# Side-chain requirements of a minibinder against a carboxymuconolactone decarboxylase-like protein

A tryptophan set in a helix is the most distinctive residue of the site examined here. It belongs to a carboxymuconolactone decarboxylase-like domain-containing protein from Alphaproteobacteria, and it shares the surface with leucines, other aromatic residues and several arginines. The binder is a helical minibinder of 67 residues. All structures are modelled, so every effect on binding is a prediction, not a measurement.

Target sequence: MQIDRRGHARPHRPAIAGNMPFVALYPSARLALWGLRYWAACTGQGRCPSLLLRDVYASAGVPLAPANIDRLMRIFLIAARHPPALGCPACTRLTDDEAELLNAMISAQGGDGVGLEHMMTAWLPPEAAQTAGAVLEGYSRLMLDAGYDLSSDRVPVLERAPVGSRLH

Starting binder sequence: MSRRGRLSRREREQEEEDRLLIEILKRLAEEMGPEDKREMERAIREYPHDPRAVIEAYLVELGVLPR

Backbone model:
Amino acid sequence: MQIDRRGHARPHRPAIAGNMPFVALYPSARLALWGLRYWAACTGQGRCPSLLLRDVYASAGVPLAPANIDRLMRIFLIAARHPPALGCPACTRLTDDEAELLNAMISAQGGDGVGLEHMMTAWLPPEAAQTAGAVLEGYSRLMLDAGYDLSSDRVPVLERAPVGSRLH
Amino acid sequence: MSRRGRLSRREREQEEEDRLLIEILKRLAEEMGPEDKREMERAIREYPHDPRAVIEAYLVELGVLPR
């Protein structure tokens, strides 16, 4: 049984690990990872990720998140000696690096963002690692402020127009 | 002038973006597993000119929105 910082018991689930099924993640973590995966896939194919990222995250109620995703992924693109290995958007299992990123985001949401820079040194030289750590913490914070706690199965209640009414 | 036959520059830009989004969503669906692909393709068929409705269907598959 895991206990949060306030001493309350939390529903137990396994820590996020490599080779874990994507569908075993809580929805908030699925969304957070999907954005990173989509950016990387588009860039690897010479395609711009901005339009769909904007509209997916706006629909999810986190309109500022694409800027953090773009900034983080550009740091990896420009400065990484060996960038984190990301799966494709439809990949059914996590890589070890994806699990590490998600666990770091969860720690940052819990108020423990101190280790993000150190984790980034696995992929980045020191100055870039510092900046990437801060950007990842910012992305983690934007998600939490919008109601997406990556360690919880709860998601925010979004106002949602009936699908048919959007055709006019 | 008749409004039904003419679109402002902003409206034309929005229609072009919507068309591009639908093509992007079709491409994404081709990379999905069978169940997710089927649901996305269904949403695209039902709302071929409303990419945000298709995006909401995708968010349902991610578990972000309720069914």
């Amino acid at each position: 049984m895991q206990i949060d910082r306030r001493g309350h018991a939390r529903p137990h689930r396994p820590a996020i690990a490599g080779n874990m099924p994507f569908v075993a993640l809580y929805p908030s973590a699925r969304l957070a990872l999907w954005g990173l995966r989509y950016w990387a896939a588009c860039t690897g194919q010479g395609r711009c990720p901005s339009l769909l990222l904007r509209d997916v995250y706006a629909s999810a109620g986190v309109p500022l998140a694409p800027a953090n995703i773009d900034r983080l992924m550009r740091i990896f693109l420009i400065a990484a000696r060996h960038p984190p290995a990301l799966g494709c958007p439809a990949c059914t299992r996590l890589t070890d690096d994806e699990a590490e990123l998600l666990n770091a985001m969860i720690s940052a949401q819990g108020g423990d963002g101190v280790g993000l820079e150190h984790m980034m040194t696995a992929w980045l030289p020191p100055e870039a690692a510092q900046t990437a750590g801060a950007v990842l913490e910012g992305y983690s914070r934007l998600m939490l402020d919008a109601g997406y706690d990556l360690s919880s199965d709860r998601v925010p209640v979004l106002e949602r127009a009936p699908v048919g009414s959007r055709l006019h | 002038m008749s409004r039904r036959g003419r679109l402002s520059r902003r409206e034309r830009e929005q229609e072009e973006e919507d068309r591009l989004l639908i093509e992007i969503l079709k491409r994404l669906a081709e990379e999905m597993g069978p169940e997710d692909k089927r649901e996305m393709e269904r949403a695209i068929r039902e709302y071929p000119h409303d990419p945000r409705a298709v995006i909401e269907a995708y968010l349902v598959e991610l578990g972000v929105l309720p069914r």

In the starting model, the binder's first helix lies against target Leu51 and Leu52, while its third helix runs past target Val56 and Trp34. The third helix and its flanking loops also meet the target's C-terminal tail, around Arg160 and Arg166. Each variant is made from and compared with the current lead, the best design up to that point.

## 1. Arg27Tyr

Binder Arg27, in the first helix, rests against target Arg47, which puts like charges close together. With tyrosine in its place, the variant scores below the starting design, which remains the current lead.

The tyrosine touches target Gln45 and hydrogen-bonds to it, but binder Glu56 and Leu65 both lose contact with target Arg160. These distant losses may outweigh any relief of repulsion.

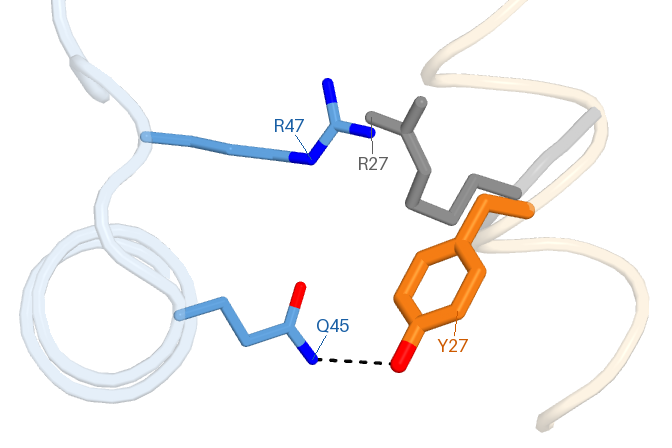
Arg27Tyr is shown with the old side chain in gray, the new one in orange, and target Gln45 and Arg47 in blue. Only one of the repeated predictions is pictured each time, with dashes for its possible hydrogen bonds; the discussion ignores those that don't recur across predictions.

## 2. Glu56Pro

Proline replaces binder Glu56, a third-helix residue that contacts target Arg160 and forms a salt bridge with target Arg166. Predicted binding is greatly reduced.

The model finds no reliable placement for this variant. Proline removes the negative charge and lacks the backbone amide hydrogen that a helix uses, so both charge pairing and helix shape may suffer.

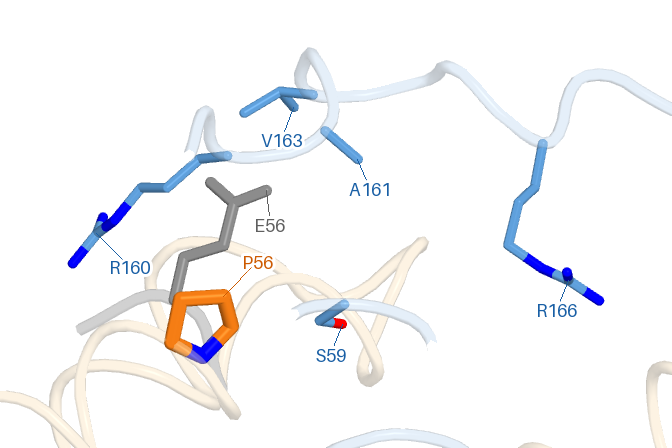
Glu56Pro is shown near target Arg160, Ala161 and Arg166.

## 3. Ala53Arg

Binder Ala53, in the third helix, only grazes target Arg166. When it becomes arginine, the modelled interface improves, and this variant becomes the current lead.

Arg53 hydrogen-bonds to the backbone of target Pro162 and lies against target Val163, although the salt bridge between binder Glu56 and target Arg166 disappears. The longer side chain probably helps by reaching a part of the tail that alanine cannot.

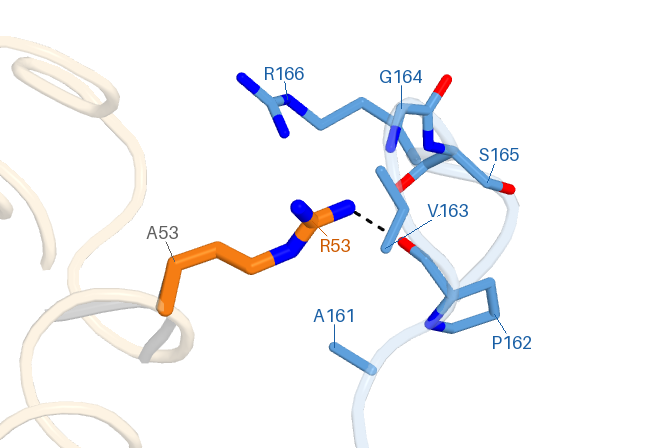
Ala53Arg is shown beside the target segment from Ala161 to Arg166.

## 4. Arg52Gly

In the current lead, the neighbouring binder Arg52 touches target Ala161. Changing it to glycine reduces predicted binding, and the edit is dropped.

Gly52 keeps no consistent contact with the target. The lost side chain is one plausible cause, and glycine's flexibility may also loosen the third helix.

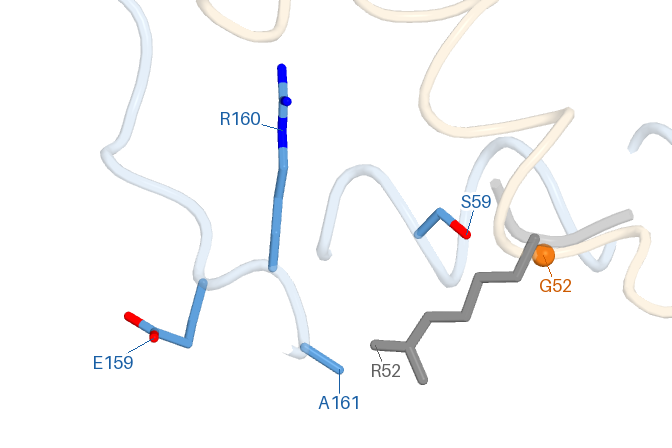
Arg52Gly is shown with target Ser59, Glu159, Arg160 and Ala161.

## 5. Asp50His

Binder Asp50, in the loop before the third helix, pairs its charge with target Arg166. The histidine variant scores far below the current lead.

His50 contacts target Leu167 instead. Binder Arg52 gains a salt bridge to target Asp55, but binder Glu56 leaves target Arg160 and binder Leu62 leaves target Phe22. A mostly neutral histidine is probably a poor substitute for a carboxylate in holding the arginine-bearing tail.

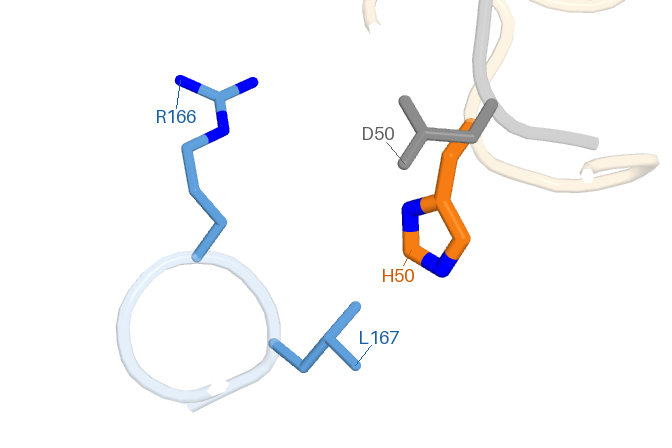
Asp50His is shown next to target Arg166 and Leu167.

## 6. Glu56Arg

This edit reverses the charge of binder Glu56, which in the current lead touches target Arg160 and hydrogen-bonds to the backbone of target Ala161. The modelled interface deteriorates sharply.

Arg56 finds no stable partner, and the binder shifts. Binder Leu65 and Pro66 lose their hold on target Arg160, and binder Leu62 parts from target Phe22. Arginine is well tolerated in helices, so this result and the proline variant together suggest that the glutamate itself matters beside the tail's positive charges.

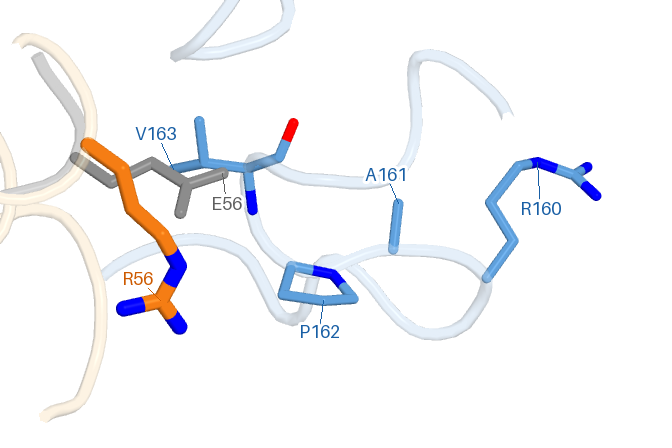
Glu56Arg is shown alongside target Arg160, Ala161, Pro162 and Val163.

## 7. Glu17Trp

In the first helix, binder Glu17 lies against target Leu51 and forms a salt bridge with target Arg54. With tryptophan here, predicted binding is much reduced.

No dependable bound arrangement emerges, so new contacts cannot be assigned. The edit removes a charge pair and adds a bulky ring, and either could be responsible.

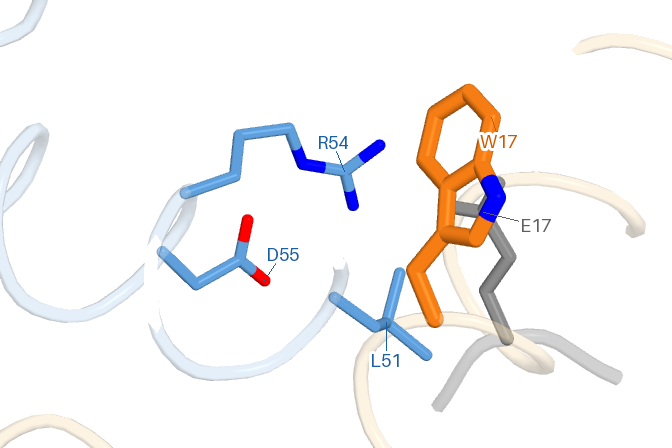
Glu17Trp is overlaid on the current lead's pose, with target Leu51, Arg54 and Asp55.

## 8. Ile55Arg

Binder Ile55 projects from the third helix onto target Leu52, Asp55 and Val56. An arginine at this position scores far below the current lead.

The model cannot place the binder with confidence. Although target Asp55 offers an opposite charge, its neighbours Leu52 and Val56 are nonpolar, and burying a long charged group against them is probably costly.

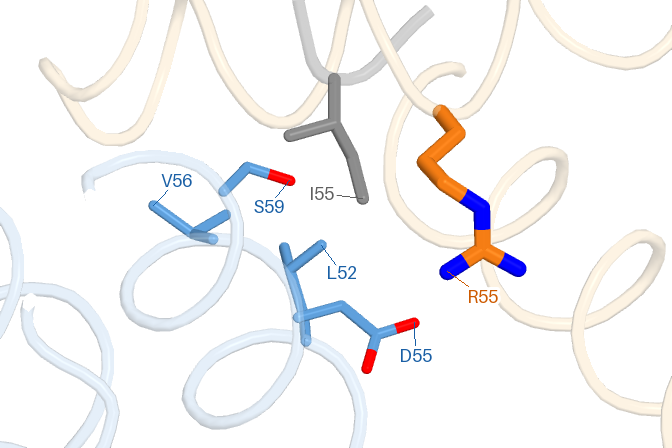
Ile55Arg is superimposed on the current lead's pose, near target Leu52, Asp55, Val56 and Ser59.

## 9. Tyr58Arg

Arginine next replaces binder Tyr58, a third-helix residue that both rests on target Trp34 and hydrogen-bonds to it. The modelled interface deteriorates severely.

The binder's position becomes uncertain. Tyrosine combines a rigid aromatic surface with a hydroxyl at a fixed distance, a geometry that flexible, charged arginine is unlikely to reproduce.

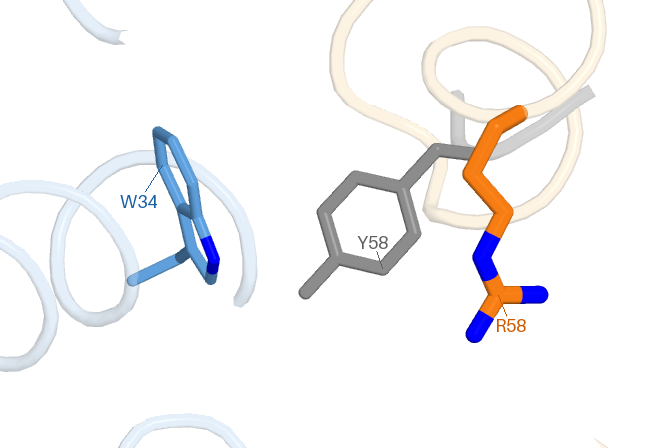
Tyr58Arg is laid onto the current lead's pose beside target Trp34.

## 10. Leu21Met

Binder Leu21, in the first helix, nestles against target Leu51 and Leu52. Exchanging it for methionine, another nonpolar residue, greatly reduces predicted binding.

Met21 touches the same leucines, while binder Glu56 loses contact with target Arg160. These contacts do not readily explain so large an effect, though leucine's branched shape may fit better.

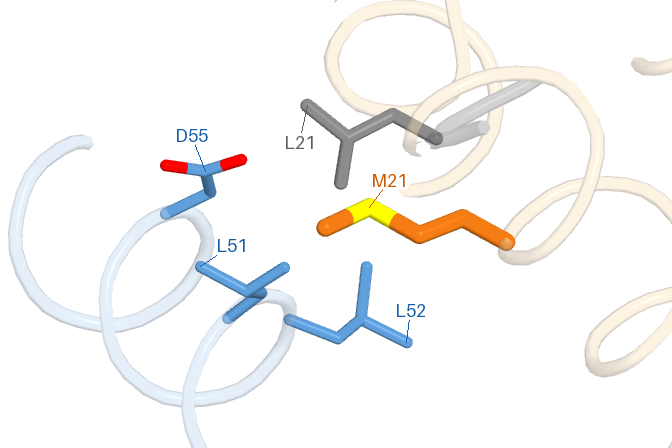
Leu21Met is shown with target Leu51, Leu52 and Asp55.

## 11. Ile55Lys

Lysine takes the place of binder Ile55, which contacts target Leu52, Asp55 and Val56. The variant scores far below the current lead.

As with arginine, no trustworthy complex is obtained. The two results suggest that a possible pairing with target Asp55 does not repay the loss of a branched hydrophobic side chain.

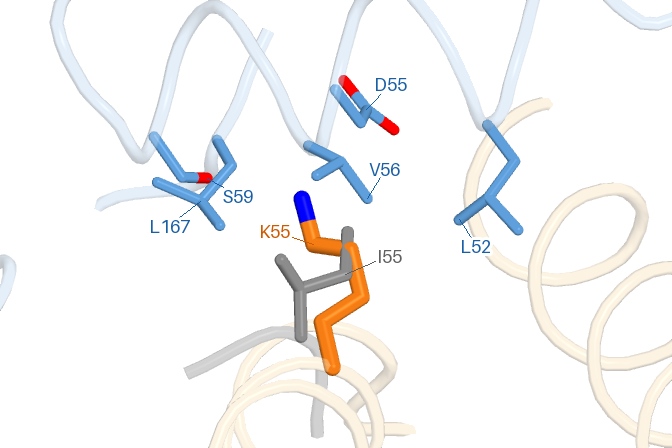
Ile55Lys is overlaid on the current lead's pose, with target Leu52, Asp55 and Val56 among the residues drawn.

## 12. Tyr58Glu

This edit puts glutamate in place of binder Tyr58, the packing and hydrogen-bonding partner of target Trp34. Predicted binding is sharply reduced.

The model settles on no convincing orientation. Glutamate can accept a hydrogen bond but has no ring, and since both charge signs fare badly here, the missing aromatic surface is a likely common cause.

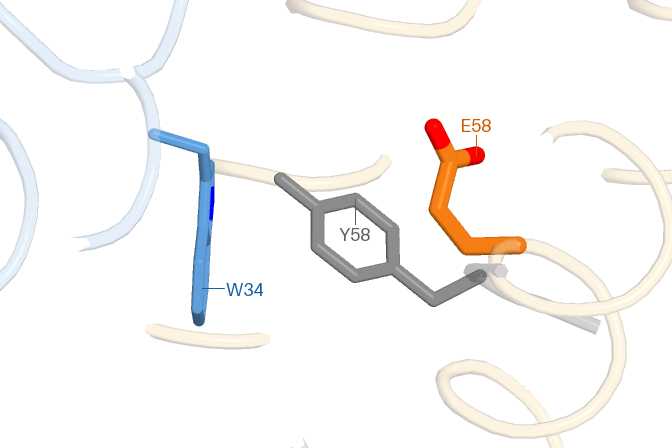
Tyr58Glu is placed on the current lead's pose next to target Trp34.

## 13. Val64Tyr

Binder Val64, in the loop after the third helix, sits against target Leu31 and Tyr148. When it is enlarged to tyrosine, the modelled interface deteriorates greatly.

The bound position is too uncertain to yield contacts. A space that suits valine may simply be too small for a phenol ring.

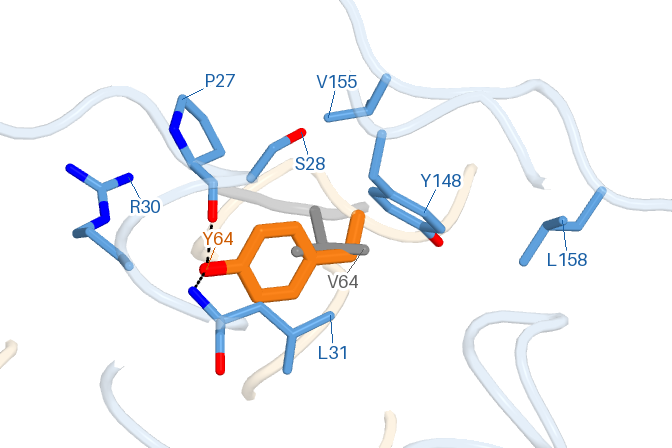
Val64Tyr is superimposed on the current lead's pose, among target residues including Leu31, Tyr148 and Leu158.

## 14. Leu21Phe

Phenylalanine replaces binder Leu21 opposite its partners, target Leu51 and Leu52. This variant scores far below the current lead.

The ring keeps both partners and reaches target Asp55, but the binder moves. Binder Leu25 loses target Leu52, and binder Ile55 loses target Asp55 and Val56. Target Asp55 now forms a salt bridge with binder Arg52 but also lies near the like charge of binder Glu56. Taken with the methionine variant, this suggests that position 21 needs leucine's shape as well as its hydrophobicity.

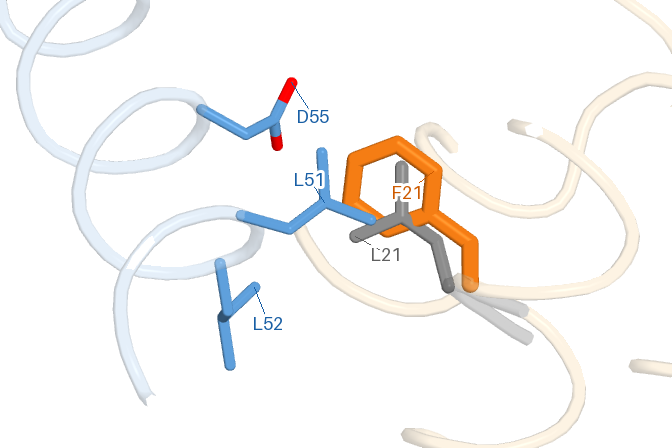
Leu21Phe is shown against target Leu51, Leu52 and Asp55.

## 15. Glu61Val

Binder Glu61, in the third helix, makes only glancing contact with target Arg30. Predicted binding is improved with valine here, and the variant becomes the current lead, retaining Ala53Arg.

Val61 is likewise marginal to target Arg30. The gains appear elsewhere, as binder Ile24 meets target Tyr38 and binder Leu59 meets target Ala60. The effect may be an indirect one on how the helices settle, since the valine's own contacts do not account for it.

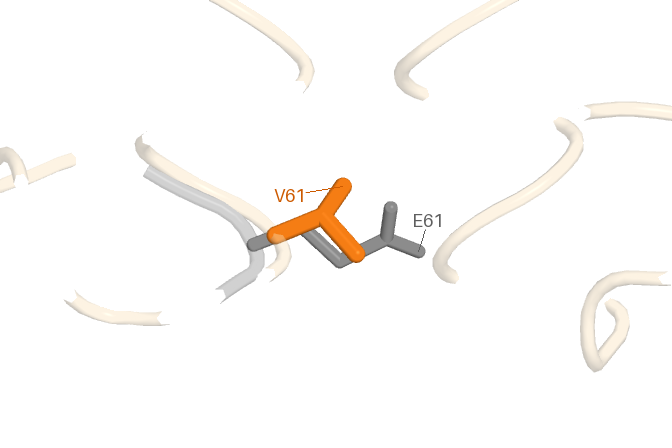
Glu61Val is shown with no target residue near enough to be drawn.

## 16. Tyr58Glu with Val61 present

Binder Tyr58 still rests on target Trp34 and hydrogen-bonds to it in the current lead, and it is now changed to glutamate in this background. The modelled interface deteriorates severely, and the tyrosine is kept.

Once again the binder has no reliable placement. Whatever Val61 contributes apparently cannot replace the aromatic contact.

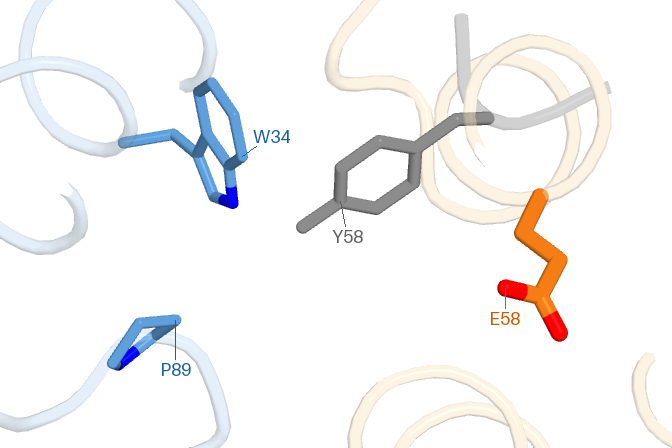
Tyr58Glu is overlaid on the current lead's pose, with target Trp34 and Pro89.

## The resulting design and what the target favors

The best design carries Ala53Arg and Glu61Val. It scores far above the starting design, and its interface is predicted with confidence.

Final binder sequence: MSRRGRLSRREREQEEEDRLLIEILKRLAEEMGPEDKREMERAIREYPHDPRRVIEAYLVVLGVLPR

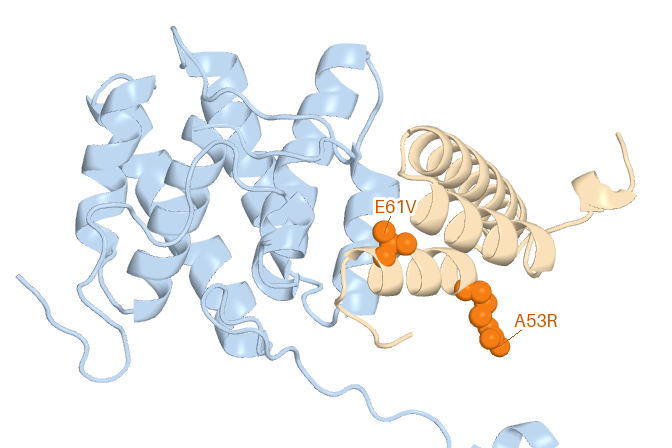
The whole final complex is shown with the target in pale blue, the binder in pale orange, and the side chains that differ from the start as orange spheres.

The predictions favor a closely fitted, largely nonpolar interface. On the binder, this means leucine at 21 against target Leu51 and Leu52, isoleucine at 55 against target Leu52 and Val56, tyrosine at 58 against target Trp34, and a compact valine at 64 against target Leu31 and Tyr148. Binder Leu20, Ile24, Leu25, Leu28, Leu59, Leu62 and Leu65 extend this surface in the final model, although none is varied here.

Around it, the predictions favor binder Glu17 opposite target Arg54, arginine over tyrosine at binder position 27, and valine over glutamate at 61. Toward the target's tail, they favor acidic binder residues at 50 and 56 and arginines at 52 and 53. The tail contacts of these residues are not among the steady ones in the final model, so the preferences are clearer than their structural explanation.

The edits to avoid, on the same computed evidence, are positive charge at binder position 55, either charge at 58, methionine or phenylalanine at 21, large rings at 17 or 64, loss of the acids at 50 or 56, and helix-weakening residues such as glycine at 52 or proline at 56.